# Binder design notes: a MoaD/ThiS family protein from a Chloroflexota bacterium

Target (a MoaD/ThiS family protein, possibly one domain of it): MAKVFVPALMRKLSNEEPVVDIPGKTLREVVNNLDDAYPGMKDLIIENGRVRPGLALAVDGVMSATGLMAKVPEDGEVHILPAIGGG

Starting design, a 72-residue minibinder: SSDKYYKIYIKTIKVLKKMLKENRADDKRARNFIKFAVKNLAENLDYDRKFLSKPQIKDFKSKAKALLKKLQ

Predicted structure:
């Protein structure tokens, strides 16, 4: 399972959990499974099939260059990083 | 414990440092992203401050300031 690090502005949807364990082999699968566990998360992360402007997803400290197709290792760490005015 | 929130902040700073090392030095978009991400992370600290001690807050802010200096 991946460990997904939830930024504070999204913590209301994760019941204030700062890290959640989510399955998935790609960022798309992880985001979809995150939304299944915590409804509403996908809408905060994805717009028009892409990661929303002002967010980035990092896998094990590497910014996703391939967007949602980036691979996530079994024990990977996924960070959701807001960067522009809190989105 | 309260330590889980602090560990998240420290781990996230380490991730941002790794992103800086692994991007090209002249990649302004990546540098600006990391810069704003550090600033947003410091603001998140205020949201979570009831879960953190004053020494933990001070330590994180020092680390965040040091990273921001590298991004100037």
């Amino acid at each position: 399972m991946a460990k997904v690090f939830v930024p504070a502005l999204m913590r209301k949807l994760s019941n204030e959990e700062p890290v959640v364990d989510i399955p998935g082999k790609t960022l798309r699968e992880v985001v979809n499974n995150l939304d299944d566990a915590y409804p509403g998360m996908k809408d905060l992360i994805i717009e028009n099939g892409r990661v929303r402007p002002g967010l980035a997803l990092a896998v094990d400290g590497v910014m996703s260059a391939t967007g949602l197709m980036a691979k996530v290792p079994e024990d990977g760490e996924v960070h959701i990083l807001p960067a522009i005015g809190g989105g | 414990s309260s330590d889980k929130y602090y560990k998240i902040y420290i781990k996230t700073i380490k991730v941002l440092k790794k992103m800086l090392k692994e991007n090209r030095a002249d990649d302004k978009r990546a540098r600006n992203f990391i810069k704003f991400a550090v600033k947003n992370l410091a603001e998140n600290l205020d949201y979570d401050r009831k879960f953190l001690s004053k020494p933990q807050i001070k330590d994180f802010k020092s680390k965040a300031k040091a990273l921001l200096k590298k991004l100037q």

Every structure and every effect on binding described here was computed by a structure prediction model and its scoring of the interface; nothing was measured.

## First helix: Lys11, Leu16, Val15 and Tyr5

Grafting lysine 11 to arginine onto the starting design, the first running best, was predicted to leave its grip on the target about unchanged. The starting design had no reliably placed complex, so its lysine could not be tied to any target residue. The binder's Arg11 did find a place, against the target's Phe5 and in a salt bridge with Glu77. Arginine keeps lysine's positive charge, which suits an acidic partner, but the new contacts do not explain why the prediction stayed level. The replacement was not kept.

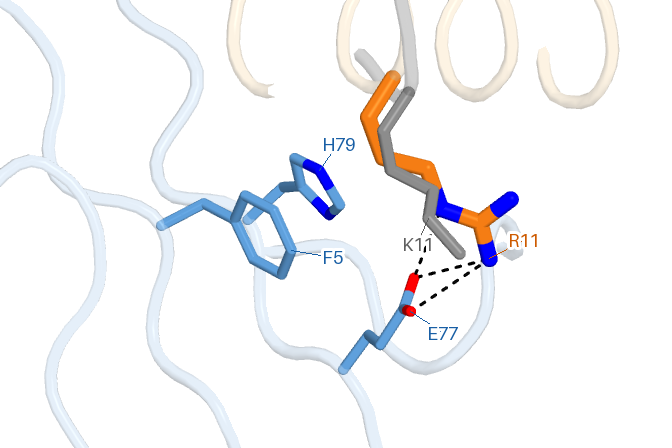
Lysine 11 to arginine, with the old side chain in gray, the new one in orange and the target's Phe5, Glu77 and His79 in blue. Each close-up shows one of several predicted models, with close polar atoms joined by dashes; the text follows the consensus of the predictions, so the two can differ.

The next design carried leucine 16 to arginine, and it was predicted to underperform the running best in binding the target. Neither version was placed with confidence, so no contact accounts for the drop. The replacement puts a long charged side chain where a greasy one had been, which may be the cause. Leu16 stayed.

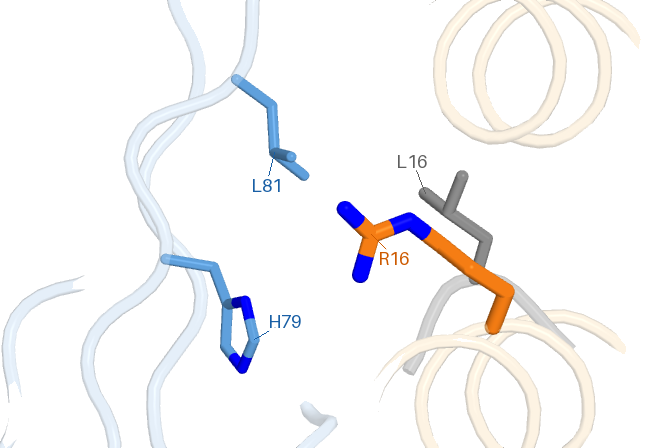
Leucine 16 to arginine, drawn with the target's His79 and Leu81.

In the valine 15 to tyrosine variant, the bond with the target was predicted to be weaker than in the running best. The pose was again uncertain before and after. Tyrosine is much larger than valine, and its bulk may have been hard to fit at this point on the helix. Val15 was retained.

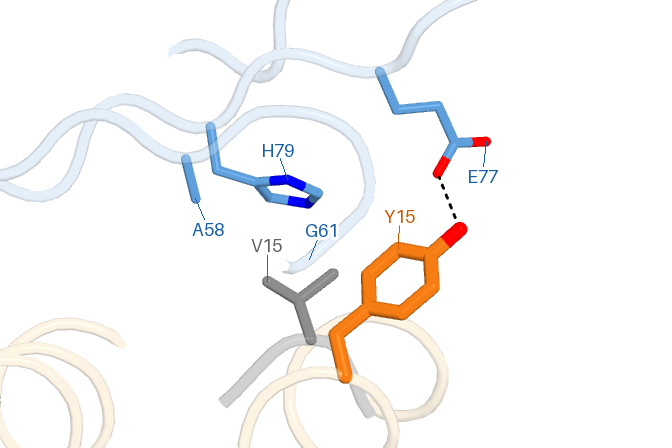
Valine 15 to tyrosine, drawn with the target's Ala58, Gly61, Glu77 and His79.

Scored next: tyrosine 5 to leucine. Predicted verdict: loss. Leucine is greasy too, but it lacks tyrosine's aromatic ring and hydroxyl, and one or both may have mattered. Without a trustworthy pose for either version, that remains a guess. Tyr5 stayed in the running best.

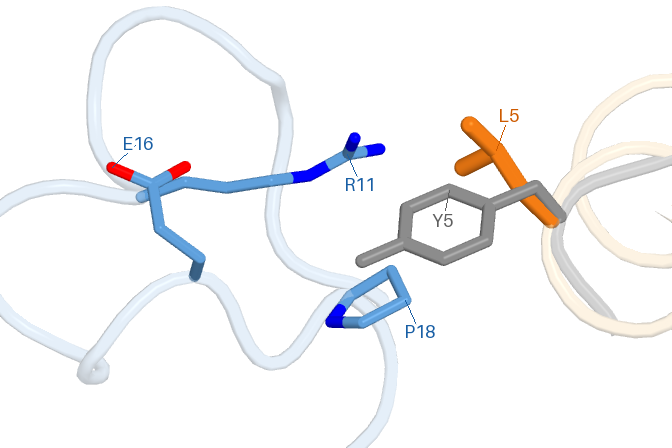
Tyrosine 5 to leucine, drawn with the target's Arg11, Glu16 and Pro18.

## Second helix: Asn44, Ala37, Asn40 and Phe36, with a paired change at Lys11 and Asp48

With asparagine 44 to tyrosine installed, the binder was predicted to be inferior to the running best. No contacts could be assigned to either residue. Tyrosine is far bulkier than asparagine, so crowding is one possible reason. The replacement was dropped.

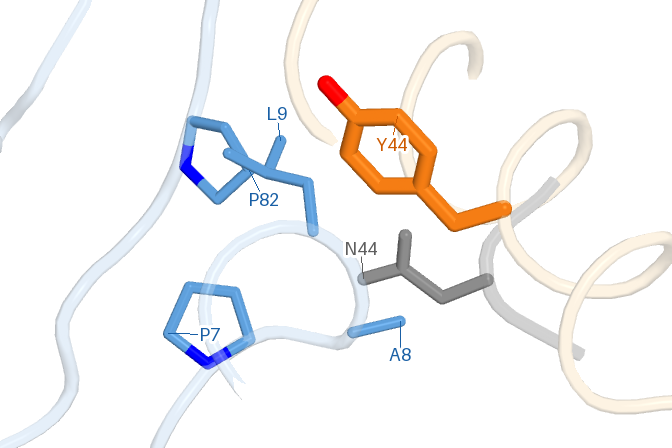
Asparagine 44 to tyrosine, drawn with the target's Pro7, Ala8, Leu9 and Pro82.

Grafting alanine 37 to methionine onto the running best was predicted to loosen its grip on the target. Methionine extends well beyond alanine's single methyl group and may have needed room that was not there. The model settled on no firm pose that could test this. Ala37 was kept.

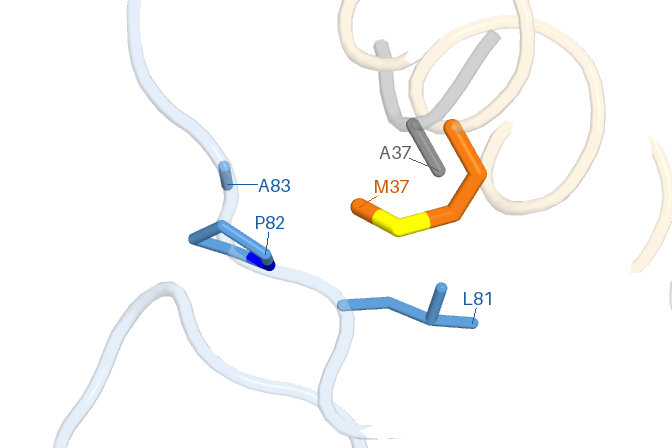
Alanine 37 to methionine, drawn with the target's Leu81, Pro82 and Ala83.

Position 44 was then changed from asparagine to leucine, and this design was predicted to underperform the running best. Leucine is close to asparagine in size but cannot form hydrogen bonds through its side chain, so lost polarity may have counted here. With the pose still unsettled, the contacts cannot confirm it. Asn44 stayed.

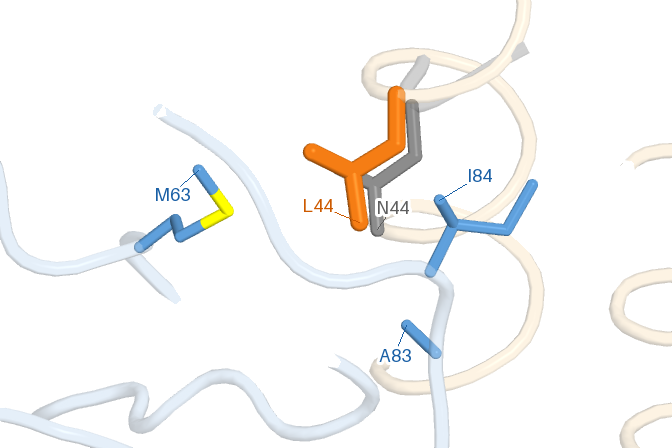
Asparagine 44 to leucine, with the old binder laid onto the new pose and the target's Met63, Ala83 and Ile84 drawn.

In the variant pairing lysine 11 to tyrosine on the first helix with aspartate 48 to asparagine on the second, the bond with the target was predicted to be weaker than in the running best. Each replacement removed a charge, one positive and one negative, which may have cost attraction to the target. The two were changed together, so the loss cannot be assigned to either, and no dependable contacts were available. Neither was carried forward.

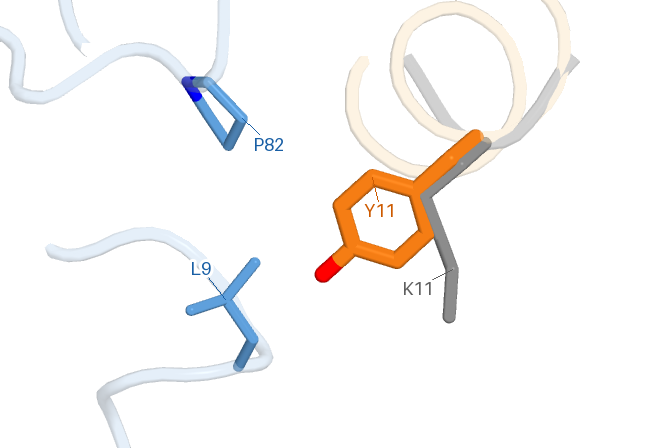
Lysine 11 to tyrosine from the paired design, with the old binder laid onto the new pose and the target's Leu9 and Pro82 drawn.

Scored after that: asparagine 40 to valine. Predicted verdict: loss. Valine gives up the polar amide of asparagine, a plausible reason for the drop, though neither residue had a dependable position at the interface. Asn40 remained.

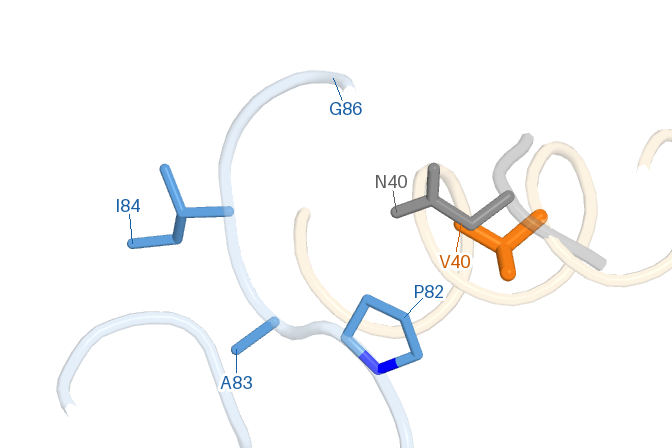
Asparagine 40 to valine, drawn with the target's Pro82, Ala83, Ile84 and Gly86.

With phenylalanine 36 to glycine installed, the binder was predicted to be superior to the running best. The earlier pose had been too uncertain to show what Phe36 was doing. In the new one, the backbone of the binder's Gly36 formed a hydrogen bond with the backbone of the target's Ile84. Glycine has no side chain, which may have let the two backbones come close enough to pair. This replacement was carried forward.

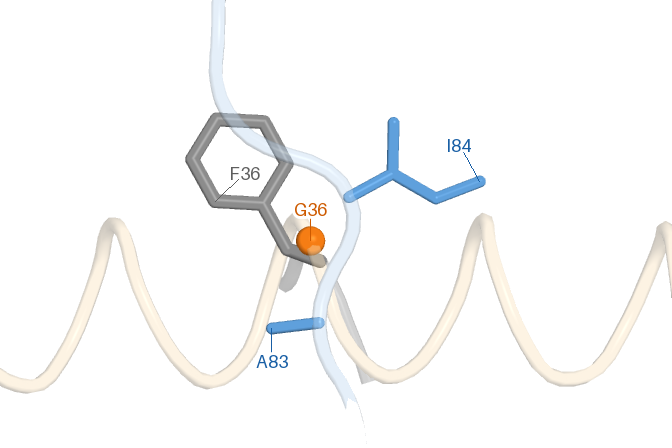
Phenylalanine 36 to glycine, drawn with the target's Ala83 and Ile84.

## First helix again: Val15, Glu22, Lys4 and Ile8

Grafting valine 15 to threonine together with glutamate 22 to glutamine onto the running best was predicted to leave its grip on the target about unchanged. Residue 15 rested against the target's His79 in both versions, and residue 22 made only slight contact with Gly61 and Val62 before and after. Threonine is close to valine in size, which fits the steady contact. The pair was set aside.

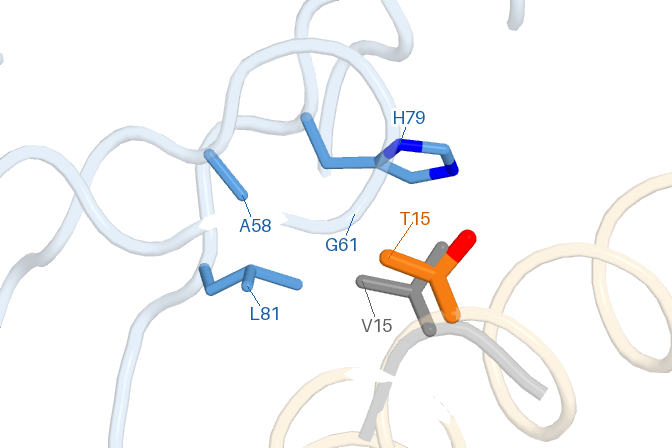
Valine 15 to threonine from the paired design, drawn with the target's Ala58, Gly61, His79 and Leu81.

The design with lysine 4 to tyrosine was predicted to outperform the running best by a large margin. Lys4 had formed a salt bridge with the target's Glu17 while lying against Pro18. Tyr4 gave up the salt bridge and kept the proline. An aromatic ring stacks well on proline, which may have outweighed the lost charge pair. Contacts also appeared elsewhere: Lys11 against Glu77, Tyr47 against the target's Arg11, and a hydrogen bond from the Asn44 side chain to the backbone of Ala8. Tyr4 joined Gly36 in the running best.

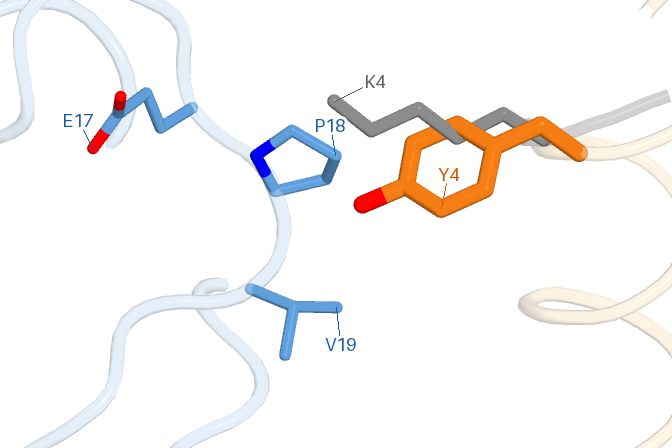
Lysine 4 to tyrosine, drawn with the target's Glu17, Pro18 and Val19.

In the isoleucine 8 to valine variant, the bond with the target was predicted to be far weaker than in the running best. Ile8 had sat among the target's Phe5, Pro18 and Val19. The shorter valine still touched Phe5 and Pro18 but lost Val19, and Lys11 no longer lay against Glu77. One methylene fewer probably left this greasy patch less well filled. Ile8 was kept.

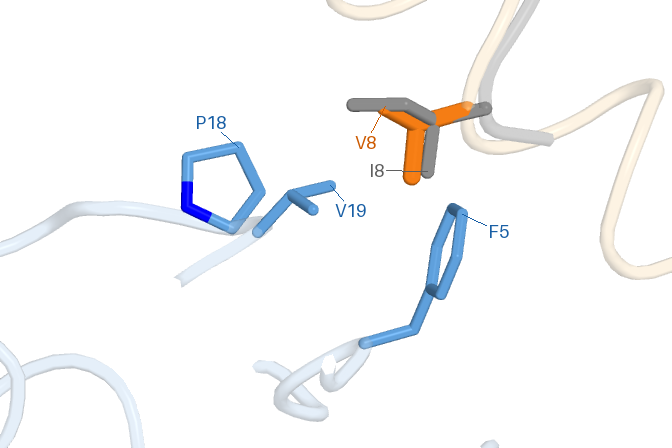
Isoleucine 8 to valine, drawn with the target's Phe5, Pro18 and Val19.

## Both helices: Lys11, Asn44 and Ile8

Scored as a pair: lysine 11 to arginine and asparagine 44 to serine. Predicted verdict: gain. Lys11 had touched Phe5, Glu77 and His79 and formed a salt bridge with Glu77; Arg11 kept the salt bridge. Asn44 had contacted Ala8 and bonded to its backbone, whereas Ser44 only grazed it. The listed contacts shrank, so they do not explain the gain, and the pairing hides which replacement was responsible. Both were carried forward.

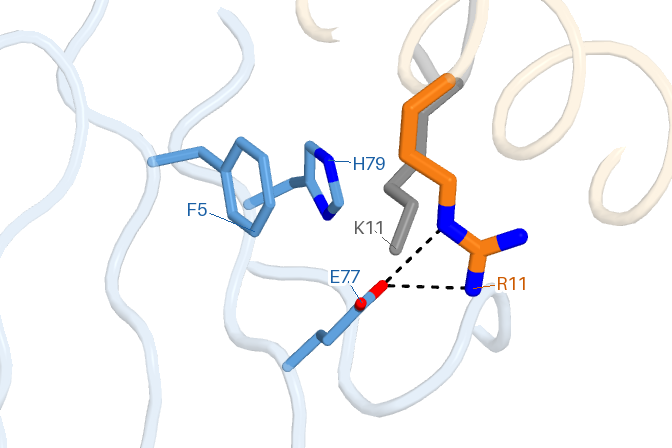
Lysine 11 to arginine from the paired design, drawn with the target's Phe5, Glu77 and His79.

With isoleucine 8 to valine installed in this newer background, the binder was predicted to be inferior to the running best. The local change was the same as before: contact with Phe5 and Pro18 survived, and contact with Val19 disappeared. Valine's smaller greasy surface again offers the likeliest reason. Ile8 stayed.

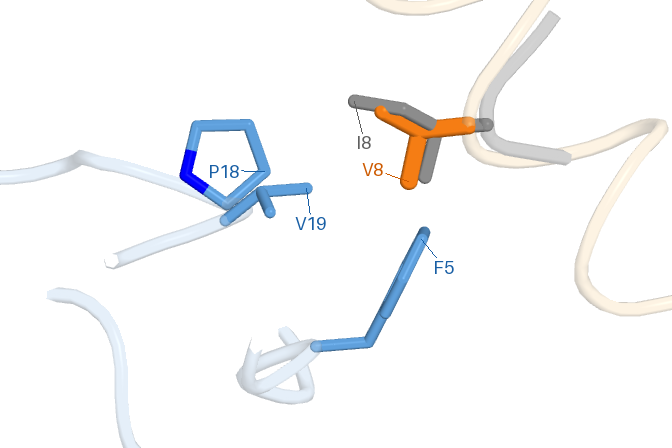
Isoleucine 8 to valine beside Arg11 and Ser44, drawn with the target's Phe5, Pro18 and Val19.

## The loop after the first helix, and Asn40

Grafting asparagine 23 to alanine onto the running best was predicted to improve its grip on the target. Asn23, in the loop, had made only glancing contact with the target's Met63, and Ala23 made no lasting contact at all. The interface therefore does not explain the gain. Ala23 was carried forward.

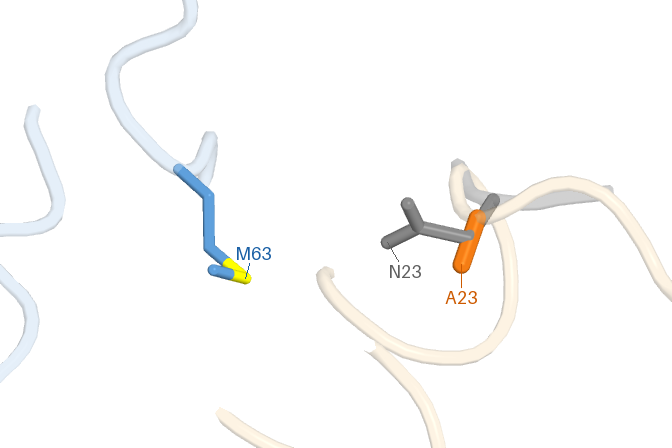
Asparagine 23 to alanine, drawn with the target's Met63.

The design with asparagine 40 to tyrosine was predicted to match the running best, more or less. Asn40 had lain against the target's Pro82 and Ile84. Tyr40 kept both, reached Pro7 and Leu9, and formed side-chain hydrogen bonds to the backbone of Ala8 and Leu9. Meanwhile Phe33 lost its contact with Leu81, which may have offset what the larger side chain gained. Asn40 was retained.

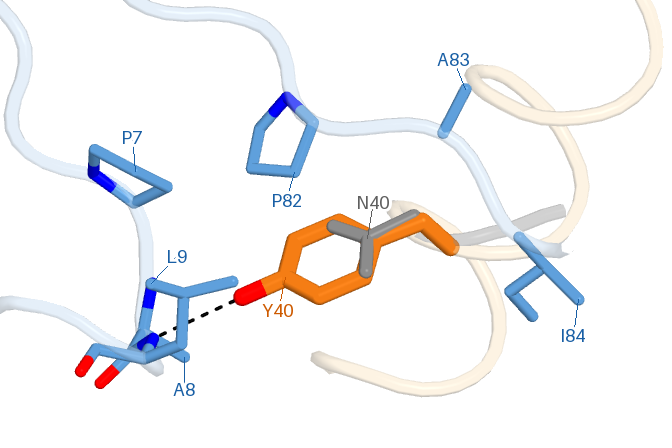
Asparagine 40 to tyrosine, drawn with the target's Pro7, Ala8, Leu9, Pro82, Ala83 and Ile84.

## The best design

The overall best carried Tyr4, Arg11, Ala23, Gly36 and Ser44, and was predicted to bind far better than the starting design, this time with a confidently placed interface.

Best design: SSDYYYKIYIRTIKVLKKMLKEARADDKRARNFIKGAVKNLAESLDYDRKFLSKPQIKDFKSKAKALLKKLQ

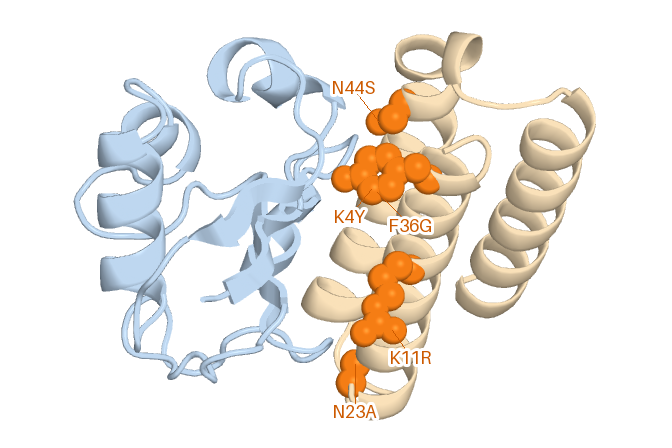
The whole final complex, with the target in pale blue, the binder in pale orange and the side chains that differ from the start as orange spheres.

## What this target wants from a binder

The predictions favored a first helix that is aromatic at its start and greasy further along. Tyr4 and Tyr5 both lay on the target's Pro18; tyrosine beat lysine at position 4, and leucine did worse at position 5. Ile8 filled the patch formed by Phe5, Pro18 and Val19, and valine fell short there twice. Leu16 sat on Leu81, where arginine is best avoided. Position 15, beside Gly61 and His79, accepted threonine alongside a change at Glu22, but not tyrosine.

Position 11 favored a positive charge facing Glu77. Arginine was neutral alone and part of a winning pair, while tyrosine appeared only in a losing pair. Asp48, changed in that same losing pair, formed a salt bridge with the target's Arg11 in the final pose, so an acidic residue looks sensible there, though unproven.

On the second helix, glycine at position 36 allowed backbone pairing with Ile84. Position 37 is best kept small, since methionine did worse. Position 40 did well with asparagine or tyrosine but not valine, which hints at a need for some polarity. Position 44 disfavored tyrosine and leucine; serine was accepted only alongside Arg11, so its own worth is unsettled.

Phe33, spread over a greasy surface that includes Leu55 and Leu81, and Tyr47, bonded to Glu16 and lying on Ala8 and Arg11, also carried much of the final interface. Neither was varied, so keeping them is a reasonable default, not a tested rule.